Swapping side chains on a minibinder for a CobE/GbiG domain

The target is a CobE/GbiG C-terminal domain-containing protein from Acetobacter.

Target sequence: MSVVGMGWCSIACASDAAGFIRQAVRESGATTLTRLAVPGFRQGDRFPELVAAALEIPVFWVPENALQAVQAICQTISQKSLQKNGFAAVAEGCALAGAGSGAWLRAPRQTYAGITCAVAEGEGVE

Starting binder: NLFRFASPEQQRAFNRVYERQYRELKRAVKAGASLEELAELRLRMRREFLREMRAAGVSERDAGRAYNYIAAIFNRLIRFLLNGDDDDDQ

Structure prediction before any mutation:
Amino acid sequence: MSVVGMGWCSIACASDAAGFIRQAVRESGATTLTRLAVPGFRQGDRFPELVAAALEIPVFWVPENALQAVQAICQTISQKSLQKNGFAAVAEGCALAGAGSGAWLRAPRQTYAGITCAVAEGEGVE
Amino acid sequence: NLFRFASPEQQRAFNRVYERQYRELKRAVKAGASLEELAELRLRMRREFLREMRAAGVSERDAGRAYNYIAAIFNRLIRFLLNGDDDDDQ
Repeated sequence: MSVVGMGWCSIACASDAAGFIRQAVRESGATTLTRLAVPGFRQGDRFPELVAAALEIPVFWVPENALQAVQAICQTISQKSLQKNGFAAVAEGCALAGAGSGAWLRAPRQTYAGITCAVAEGEGVE
Repeated sequence: NLFRFASPEQQRAFNRVYERQYRELKRAVKAGASLEELAELRLRMRREFLREMRAAGVSERDAGRAYNYIAAIFNRLIRFLLNGDDDDDQ
């Protein structure tokens, strides 16, 4: 299954995010997109639900312990994100955690218009 | 070995790319590359690794999973070198 992990800032727009994510998924070689994985520490923010609705996929809120467990294999490190959130690679970590067992990055972190995304592949289907 | 491949040929291809990239990354950090320069280098290295694995017949899945080990090692190497500790493997 292919999973997109997403980070966002206050200026982000859901239509821009959906378009950016669709392009990133296509360029990664993924044939499907199963879920939008976002950091659980941002629960309460409706932005991921708006993006997920536009993409017609469910939101997966990544628990902090799952996000921590995958940080070591993330490929792009953000000092700004580390200082702000305590995690150096939120989008990549969310993608890997959301993709489940045997997860690997199809596309490392990319940023556009206040949106950060990464694409992962894995076996995590329930 | 860091990852187990289907053939010795694939294992040799992995080891060759990994060892070359490890030395290149260490040199760049020691030469004072900025975090932005290191990030660009890491992206180029990833593309090169995936290309080399494909040429050796490694599936996209196996190459991606194998790169998890390289990513972890390269992350640790950068943190180690930027904290000012000397590299023992010169």

Every structure and binding verdict here comes from computation rather than experiment.

1. Which binds more strongly, the starting design or a variant that takes asparagine 75 to valine? Result: The starting design, by a wide predicted margin. The binder's Asn75 hydrogen bonds to the backbone of target Ala72 and Cys74 and rests against Ile77. Valine's side chain cannot make those bonds, which may be why the variant finds no convincing placement.

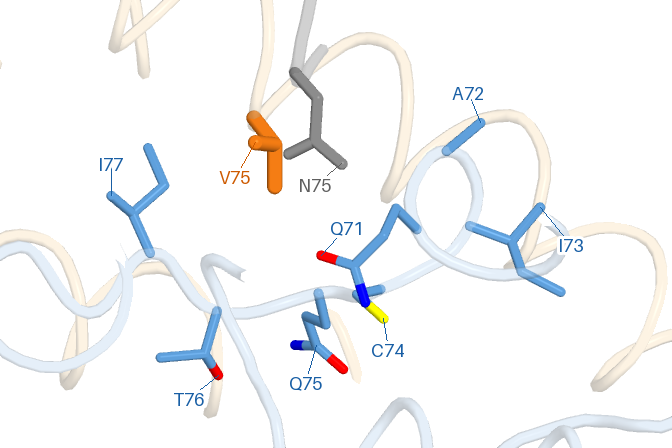
Asparagine 75 to valine near target Ala72, Cys74 and Ile77, with the old side chain gray, the new one orange and target residues blue. The close-ups each come from a single predicted structure, whose polar contacts are dashed; the discussion ignores those that don't recur across predictions.

2. What happens to binding if we swap arginine 61 to leucine? Result: It is predicted to get much weaker. The binder's Arg61 forms a salt bridge with target Glu123, whereas leucine leans on target Trp104. Binder Arg65 takes over the bridge and bonds to the target's Gly102 backbone, apparently without making up the loss.

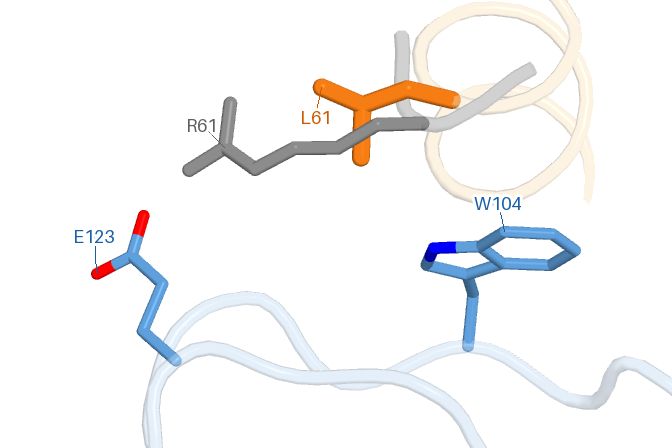
Arginine 61 to leucine, with target Trp104 and Glu123.

3. Does alanine 71 to lysine make this a better binder? Result: No, a far worse one in the prediction. The binder's small Ala71 sits against target Ile73. The variant has no reliable bound arrangement, suggesting that a long, charged side chain does not fit this hydrophobic spot.

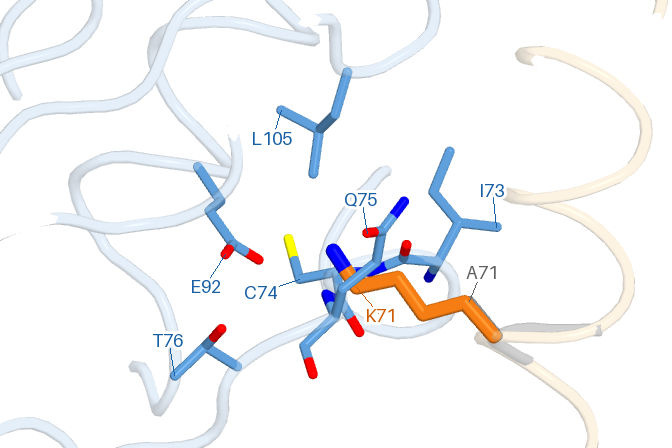
Alanine 71 to lysine, overlaid on the earlier design's pose, near target Ile73, Cys74 and Gln75.

4. Is asparagine 68 to aspartate a gain, a loss or neutral for binding? Result: A large predicted loss. The binder's Asn68 lies against target Ile73 and hydrogen bonds to the Ala103 backbone. Aspartate has a similar shape but trades a hydrogen bond donor for a negative charge, a likely reason the variant cannot be placed with confidence.

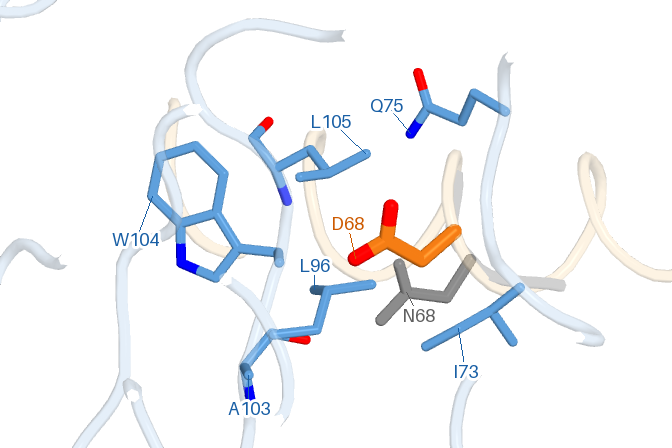
Asparagine 68 to aspartate, overlaid on the earlier design's pose, near target Ile73, Ala103 and Trp104.

5. True or false: arginine 61 to isoleucine changes binding very little. Result: False; predicted binding deteriorates. Isoleucine gives up the salt bridge to target Glu123 and only grazes Trp104. Binder Arg65 again reaches Glu123 and the Gly102 backbone. The drop is smaller than with leucine, for reasons the contacts leave unclear, but both swaps point to a preference for positive charge here.

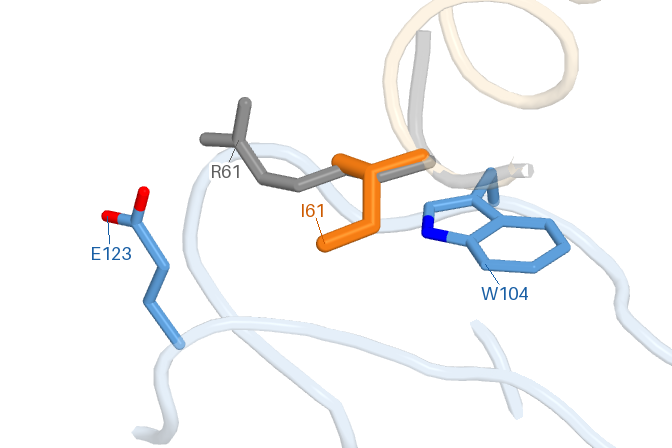
Arginine 61 to isoleucine, with target Trp104 and Glu123.

6. Is alanine 39 to asparagine an upgrade? Result: Yes, a predicted upgrade, and this variant becomes the incumbent. Ala39, on the binder's second helix, has no lasting contact with the target. Asparagine reaches a target loop, resting on Thr76 and hydrogen bonding to the Ile77 backbone. Binder Leu35 and Leu43 also settle against Ile77 and Thr76 respectively, so the new bond may help seat the helix.

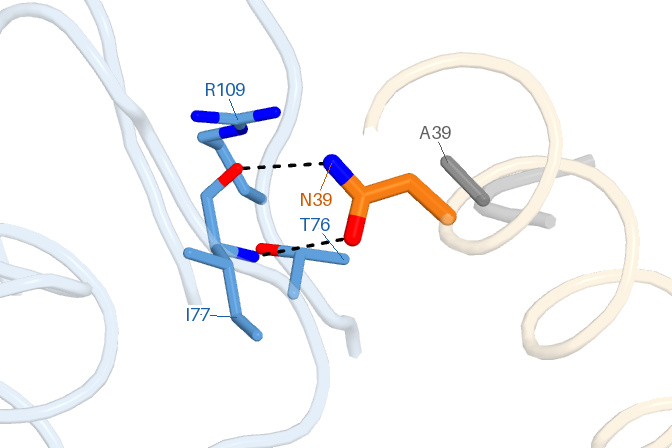
Alanine 39 to asparagine, with target Thr76, Ile77 and Arg109.

7. Rank arginine 46 to lysine against the incumbent: which binds more strongly? Result: The incumbent is predicted to. The binder's Arg46 hydrogen bonds to target Gln75 and the backbone of Leu105 and Arg106, and lies against Pro108. Lysine keeps the charge and the bonds to Gln75 and Leu105, but loses Arg106 and Pro108. Arginine's broad, branched tip seems better able to span this site.

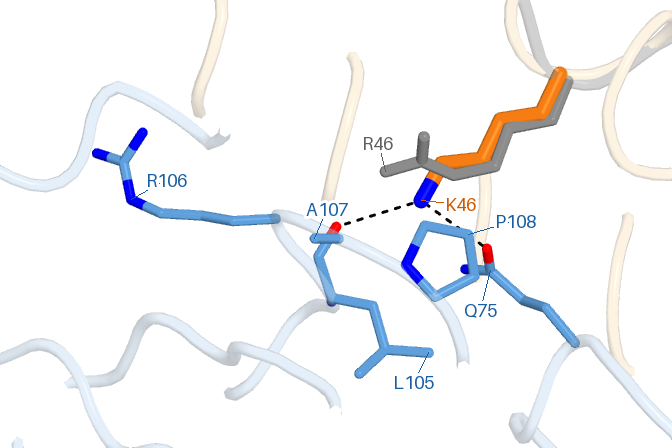
Arginine 46 to lysine, with target Gln75, Leu105, Arg106 and Pro108.

8. What happens if we go with arginine 42 to histidine? Result: Modelled binding gets weaker. The binder's Arg42 only brushes target Cys74, Gln75 and Ile77, while histidine rests on Gln75 and bonds to its backbone. The closer contact does not explain the decline; arginine's charge or reach may matter.

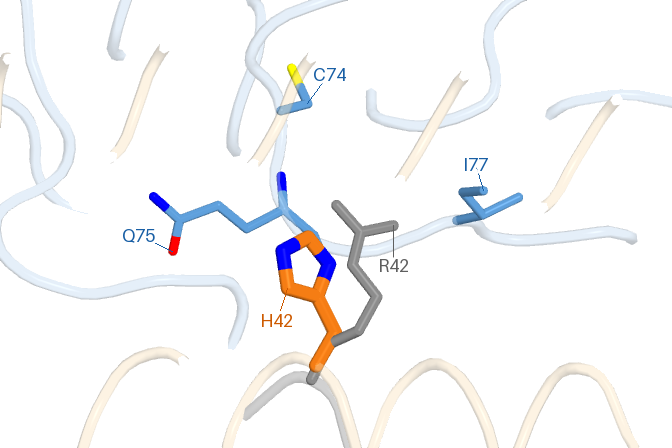
Arginine 42 to histidine, with target Cys74, Gln75 and Ile77.

9. Does alanine 71 to proline improve the binder? Result: No, it is predicted to be much worse. Proline keeps the contact with target Ile73 and adds Cys74, and new hydrogen bonds form nearby. However, binder Asn75 loses its hold on the Ala72 and Cys74 backbone, and binder Arg46 its bond to Gln75. Proline tends to kink helices, and plausibly distorts the binder's third helix here.

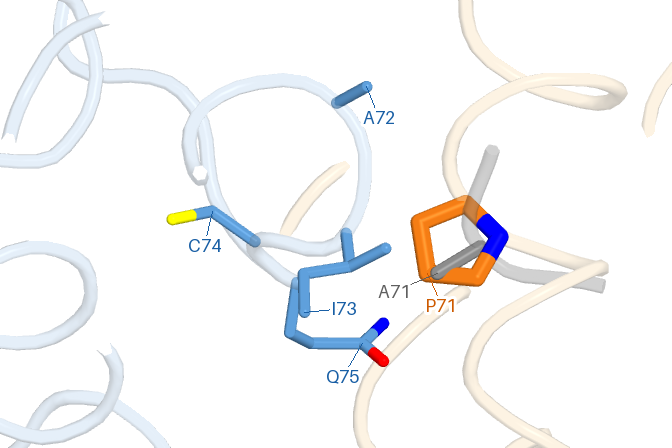
Alanine 71 to proline, with target Ala72, Ile73, Cys74 and Gln75.

10. Gain, loss or neutral: how should we label leucine 43 to valine? Result: A predicted loss. The binder's Leu43 nestles against target Thr76 and Pro108, and valine scarcely reaches either. Both side chains are hydrophobic, so the missing length is the likely cost.

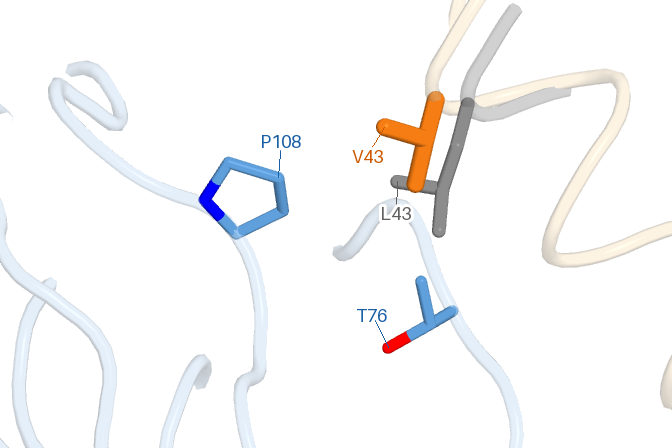
Leucine 43 to valine, with target Thr76 and Pro108.

11. True or false: glutamate 60 to arginine leaves binding much as it is. Result: False; computed binding declines. The binder's Glu60 lies on target Trp104 and forms a salt bridge with Arg106. Arginine keeps the Trp104 contact and bonds to the target's Ser28 backbone, while binder Arg65 gains a bridge to Glu123. Putting a positive charge beside target Arg106 probably outweighs those additions.

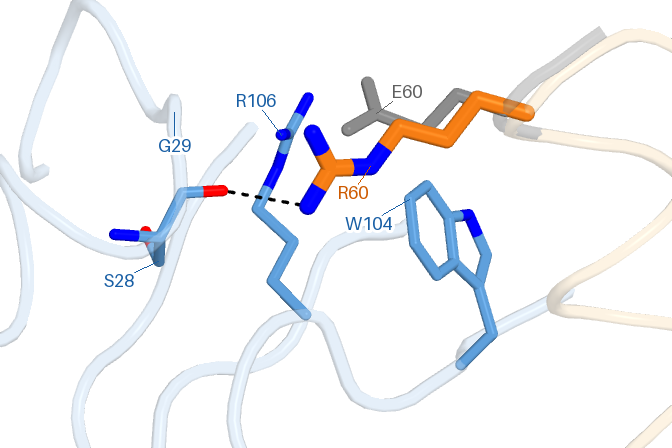
Glutamate 60 to arginine, with target Ser28, Trp104 and Arg106.

12. Is arginine 65 to glutamine an upgrade? Result: No, more of a predicted sidegrade, so the incumbent stays. Like the binder's Arg65, glutamine lies against target Trp104, and it adds a hydrogen bond to the Gly102 backbone. Charge appears dispensable at this position.

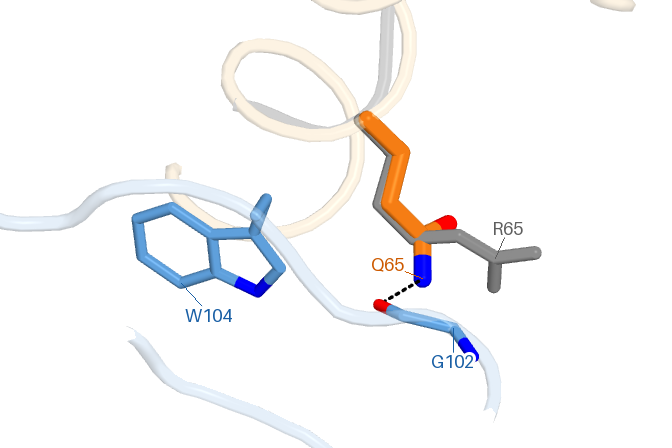
Arginine 65 to glutamine, with target Gly102 and Trp104.

13. Which binds more strongly, the incumbent or the asparagine 68 to phenylalanine variant? Result: The incumbent, and the predicted gap is large. The variant has no dependable docked position. Phenylalanine cannot reproduce the binder's side-chain bond to the target's Ala103 backbone, and its ring may crowd Ile73. Together with aspartate, this suggests a need for a compact, neutral hydrogen bond donor.

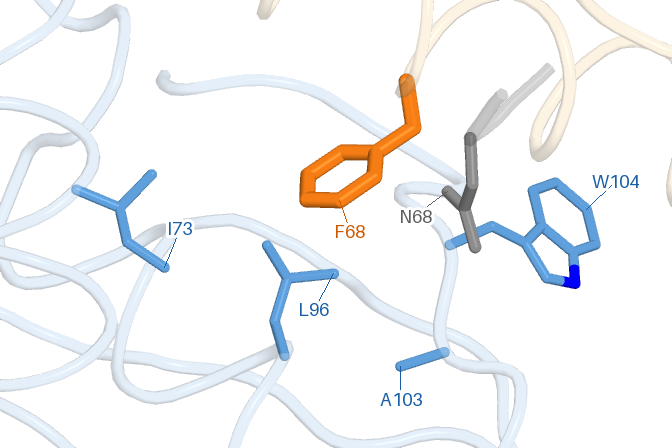
Asparagine 68 to phenylalanine, overlaid on the earlier design's pose, near target Ile73, Leu96, Ala103 and Trp104.

14. What does tyrosine 67 to serine do to binding? Result: Predicted binding is roughly unchanged, and the swap is not kept. The binder's Tyr67 rests on target Gln75, while serine makes no sustained contact. Binder Arg46 loses its bonds to Gln75 and the Arg106 backbone but settles against Gln75. Binder Arg42 bonds to the Gln75 backbone, and Asn68 meets target Trp104. These shifts may roughly cancel.

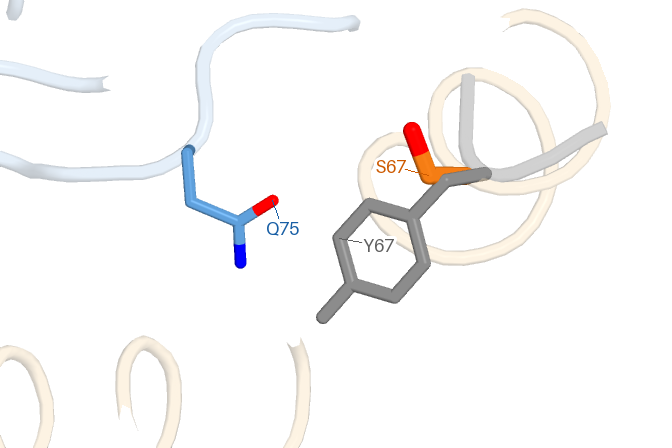
Tyrosine 67 to serine, with target Gln75.

15. Does asparagine 39 to valine make a better binder? Result: No, a worse one by prediction. Valine still touches target Thr76 but cannot hydrogen bond to the Ile77 backbone. That supports the idea that the binder's Asn39 earns its place through its polar tip.

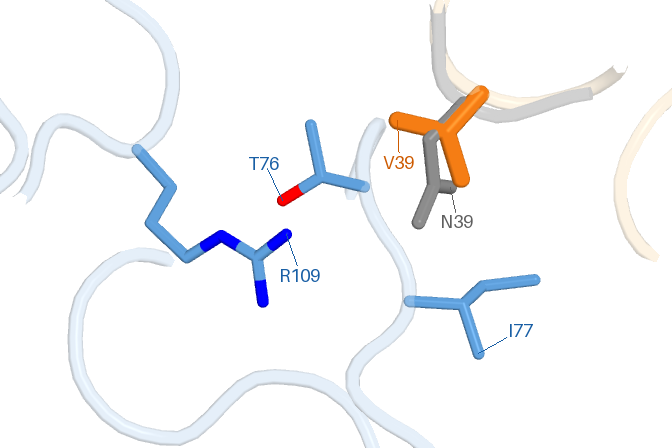
Asparagine 39 to valine, with target Thr76, Ile77 and Arg109.

16. With binder Asn39 now in place, is asparagine 68 to aspartate a gain, a loss or neutral? Result: Again a large predicted loss. No trustworthy complex emerges. The added grip on the second helix apparently cannot offset a charged group where the binder's Asn68 meets target Ile73 and the Ala103 backbone.

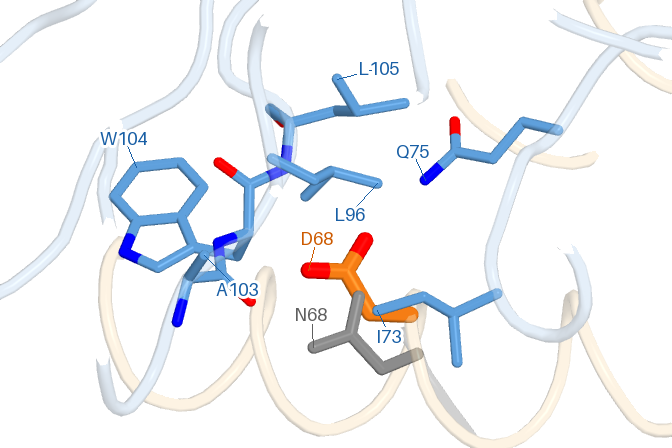
Asparagine 68 to aspartate, overlaid on the earlier design's pose, near target Ile73, Leu96 and Ala103.

17. True or false: arginine 46 to threonine has little effect on binding. Result: False; predicted binding deteriorates sharply. Threonine keeps the bond to target Gln75 and the contact with Pro108, but reaches neither the Leu105 nor the Arg106 backbone. Binder Leu35, Leu43 and Arg65 also lose contacts, though Arg42 and Leu50 gain some. Lysine retains the Leu105 bond and suffers less, so reaching this target strand appears important.

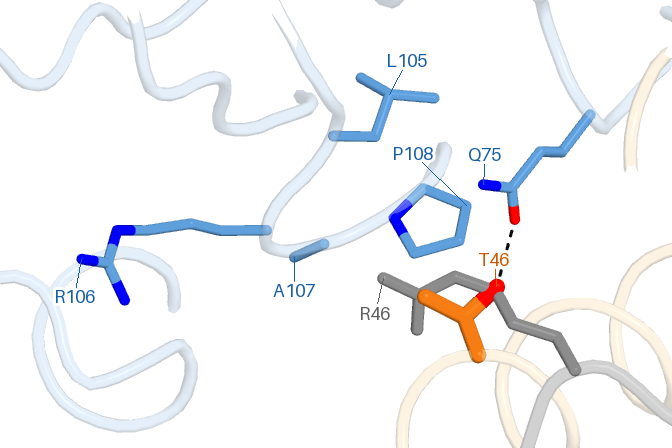
Arginine 46 to threonine, with target Gln75, Leu105, Arg106 and Pro108.

18. Is tyrosine 67 to histidine an upgrade? Result: Yes, the prediction improves, making this the new incumbent. Histidine only skims target Gln75, where tyrosine rests against it. The backbone of binder Arg42 now bonds to Gln75, binder Arg46 trades its Gln75 bond for close packing, and binder Leu43 leaves target Thr76. Serine causes a partly similar rearrangement without a gain. Histidine's advantage may be that it preserves Arg46's bond to the target's Arg106 backbone.

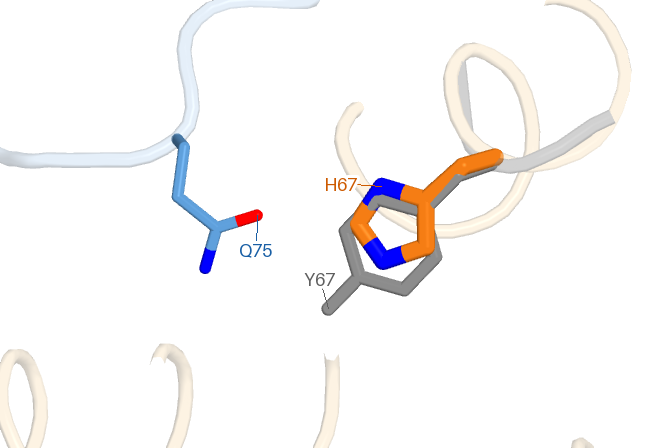
Tyrosine 67 to histidine, with target Gln75.

19. Rank arginine 42 to methionine against the incumbent: which binds more strongly? Result: The incumbent is expected to. The binder's Arg42 now lies against target Gln75, bonding to it through both side chain and backbone. Methionine keeps only the backbone's bond, although binder Asn75 and Ile78 gain contact with target Ile77. Since histidine also falls short despite touching and bonding to Gln75, arginine's length and charge together may be what counts.

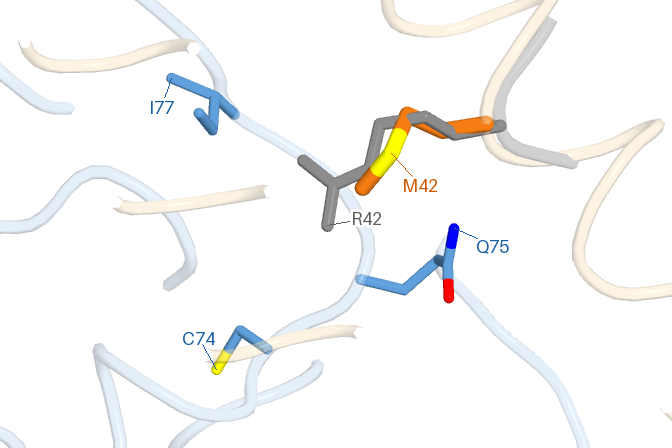
Arginine 42 to methionine, with target Cys74, Gln75 and Ile77.

The best design carries two swaps, alanine 39 to asparagine and tyrosine 67 to histidine. It is predicted to bind far better than the starting design, with a confidently modelled interface.

Final binder: NLFRFASPEQQRAFNRVYERQYRELKRAVKAGASLEELNELRLRMRREFLREMRAAGVSERDAGRAHNYIAAIFNRLIRFLLNGDDDDDQ

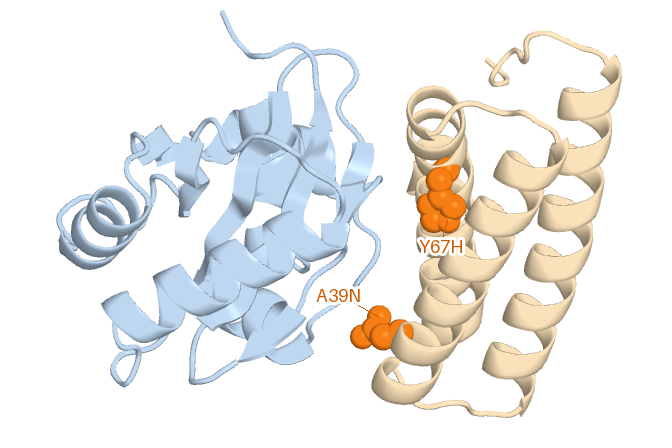
The final complex, with the target pale blue, the binder pale orange and the side chains that differ from the start as orange spheres.

For this target, the predictions favor hydrogen bonds to exposed backbone. Binder Asn39 and Asn75 hold the target loop from Ala72 to Ile77, Asn68 holds Ala103, and Arg46 reaches the strand at Leu105 and Arg106. They also favor arginine at binder position 42 beside target Gln75, and matched charges, with binder Glu60 opposite target Arg106 and binder Arg61 opposite Glu123. Packing is best served by a small alanine at binder position 71 and a full-length leucine at 43. Position 65 accepts arginine or glutamine, and histidine does best of the residues tried at 67.

The predictions argue against hydrophobic replacements for the binder's asparagines or for Arg61, a negative charge at 68, a positive charge at 60, shorter side chains at 42, 43 or 46, and lysine or proline at 71.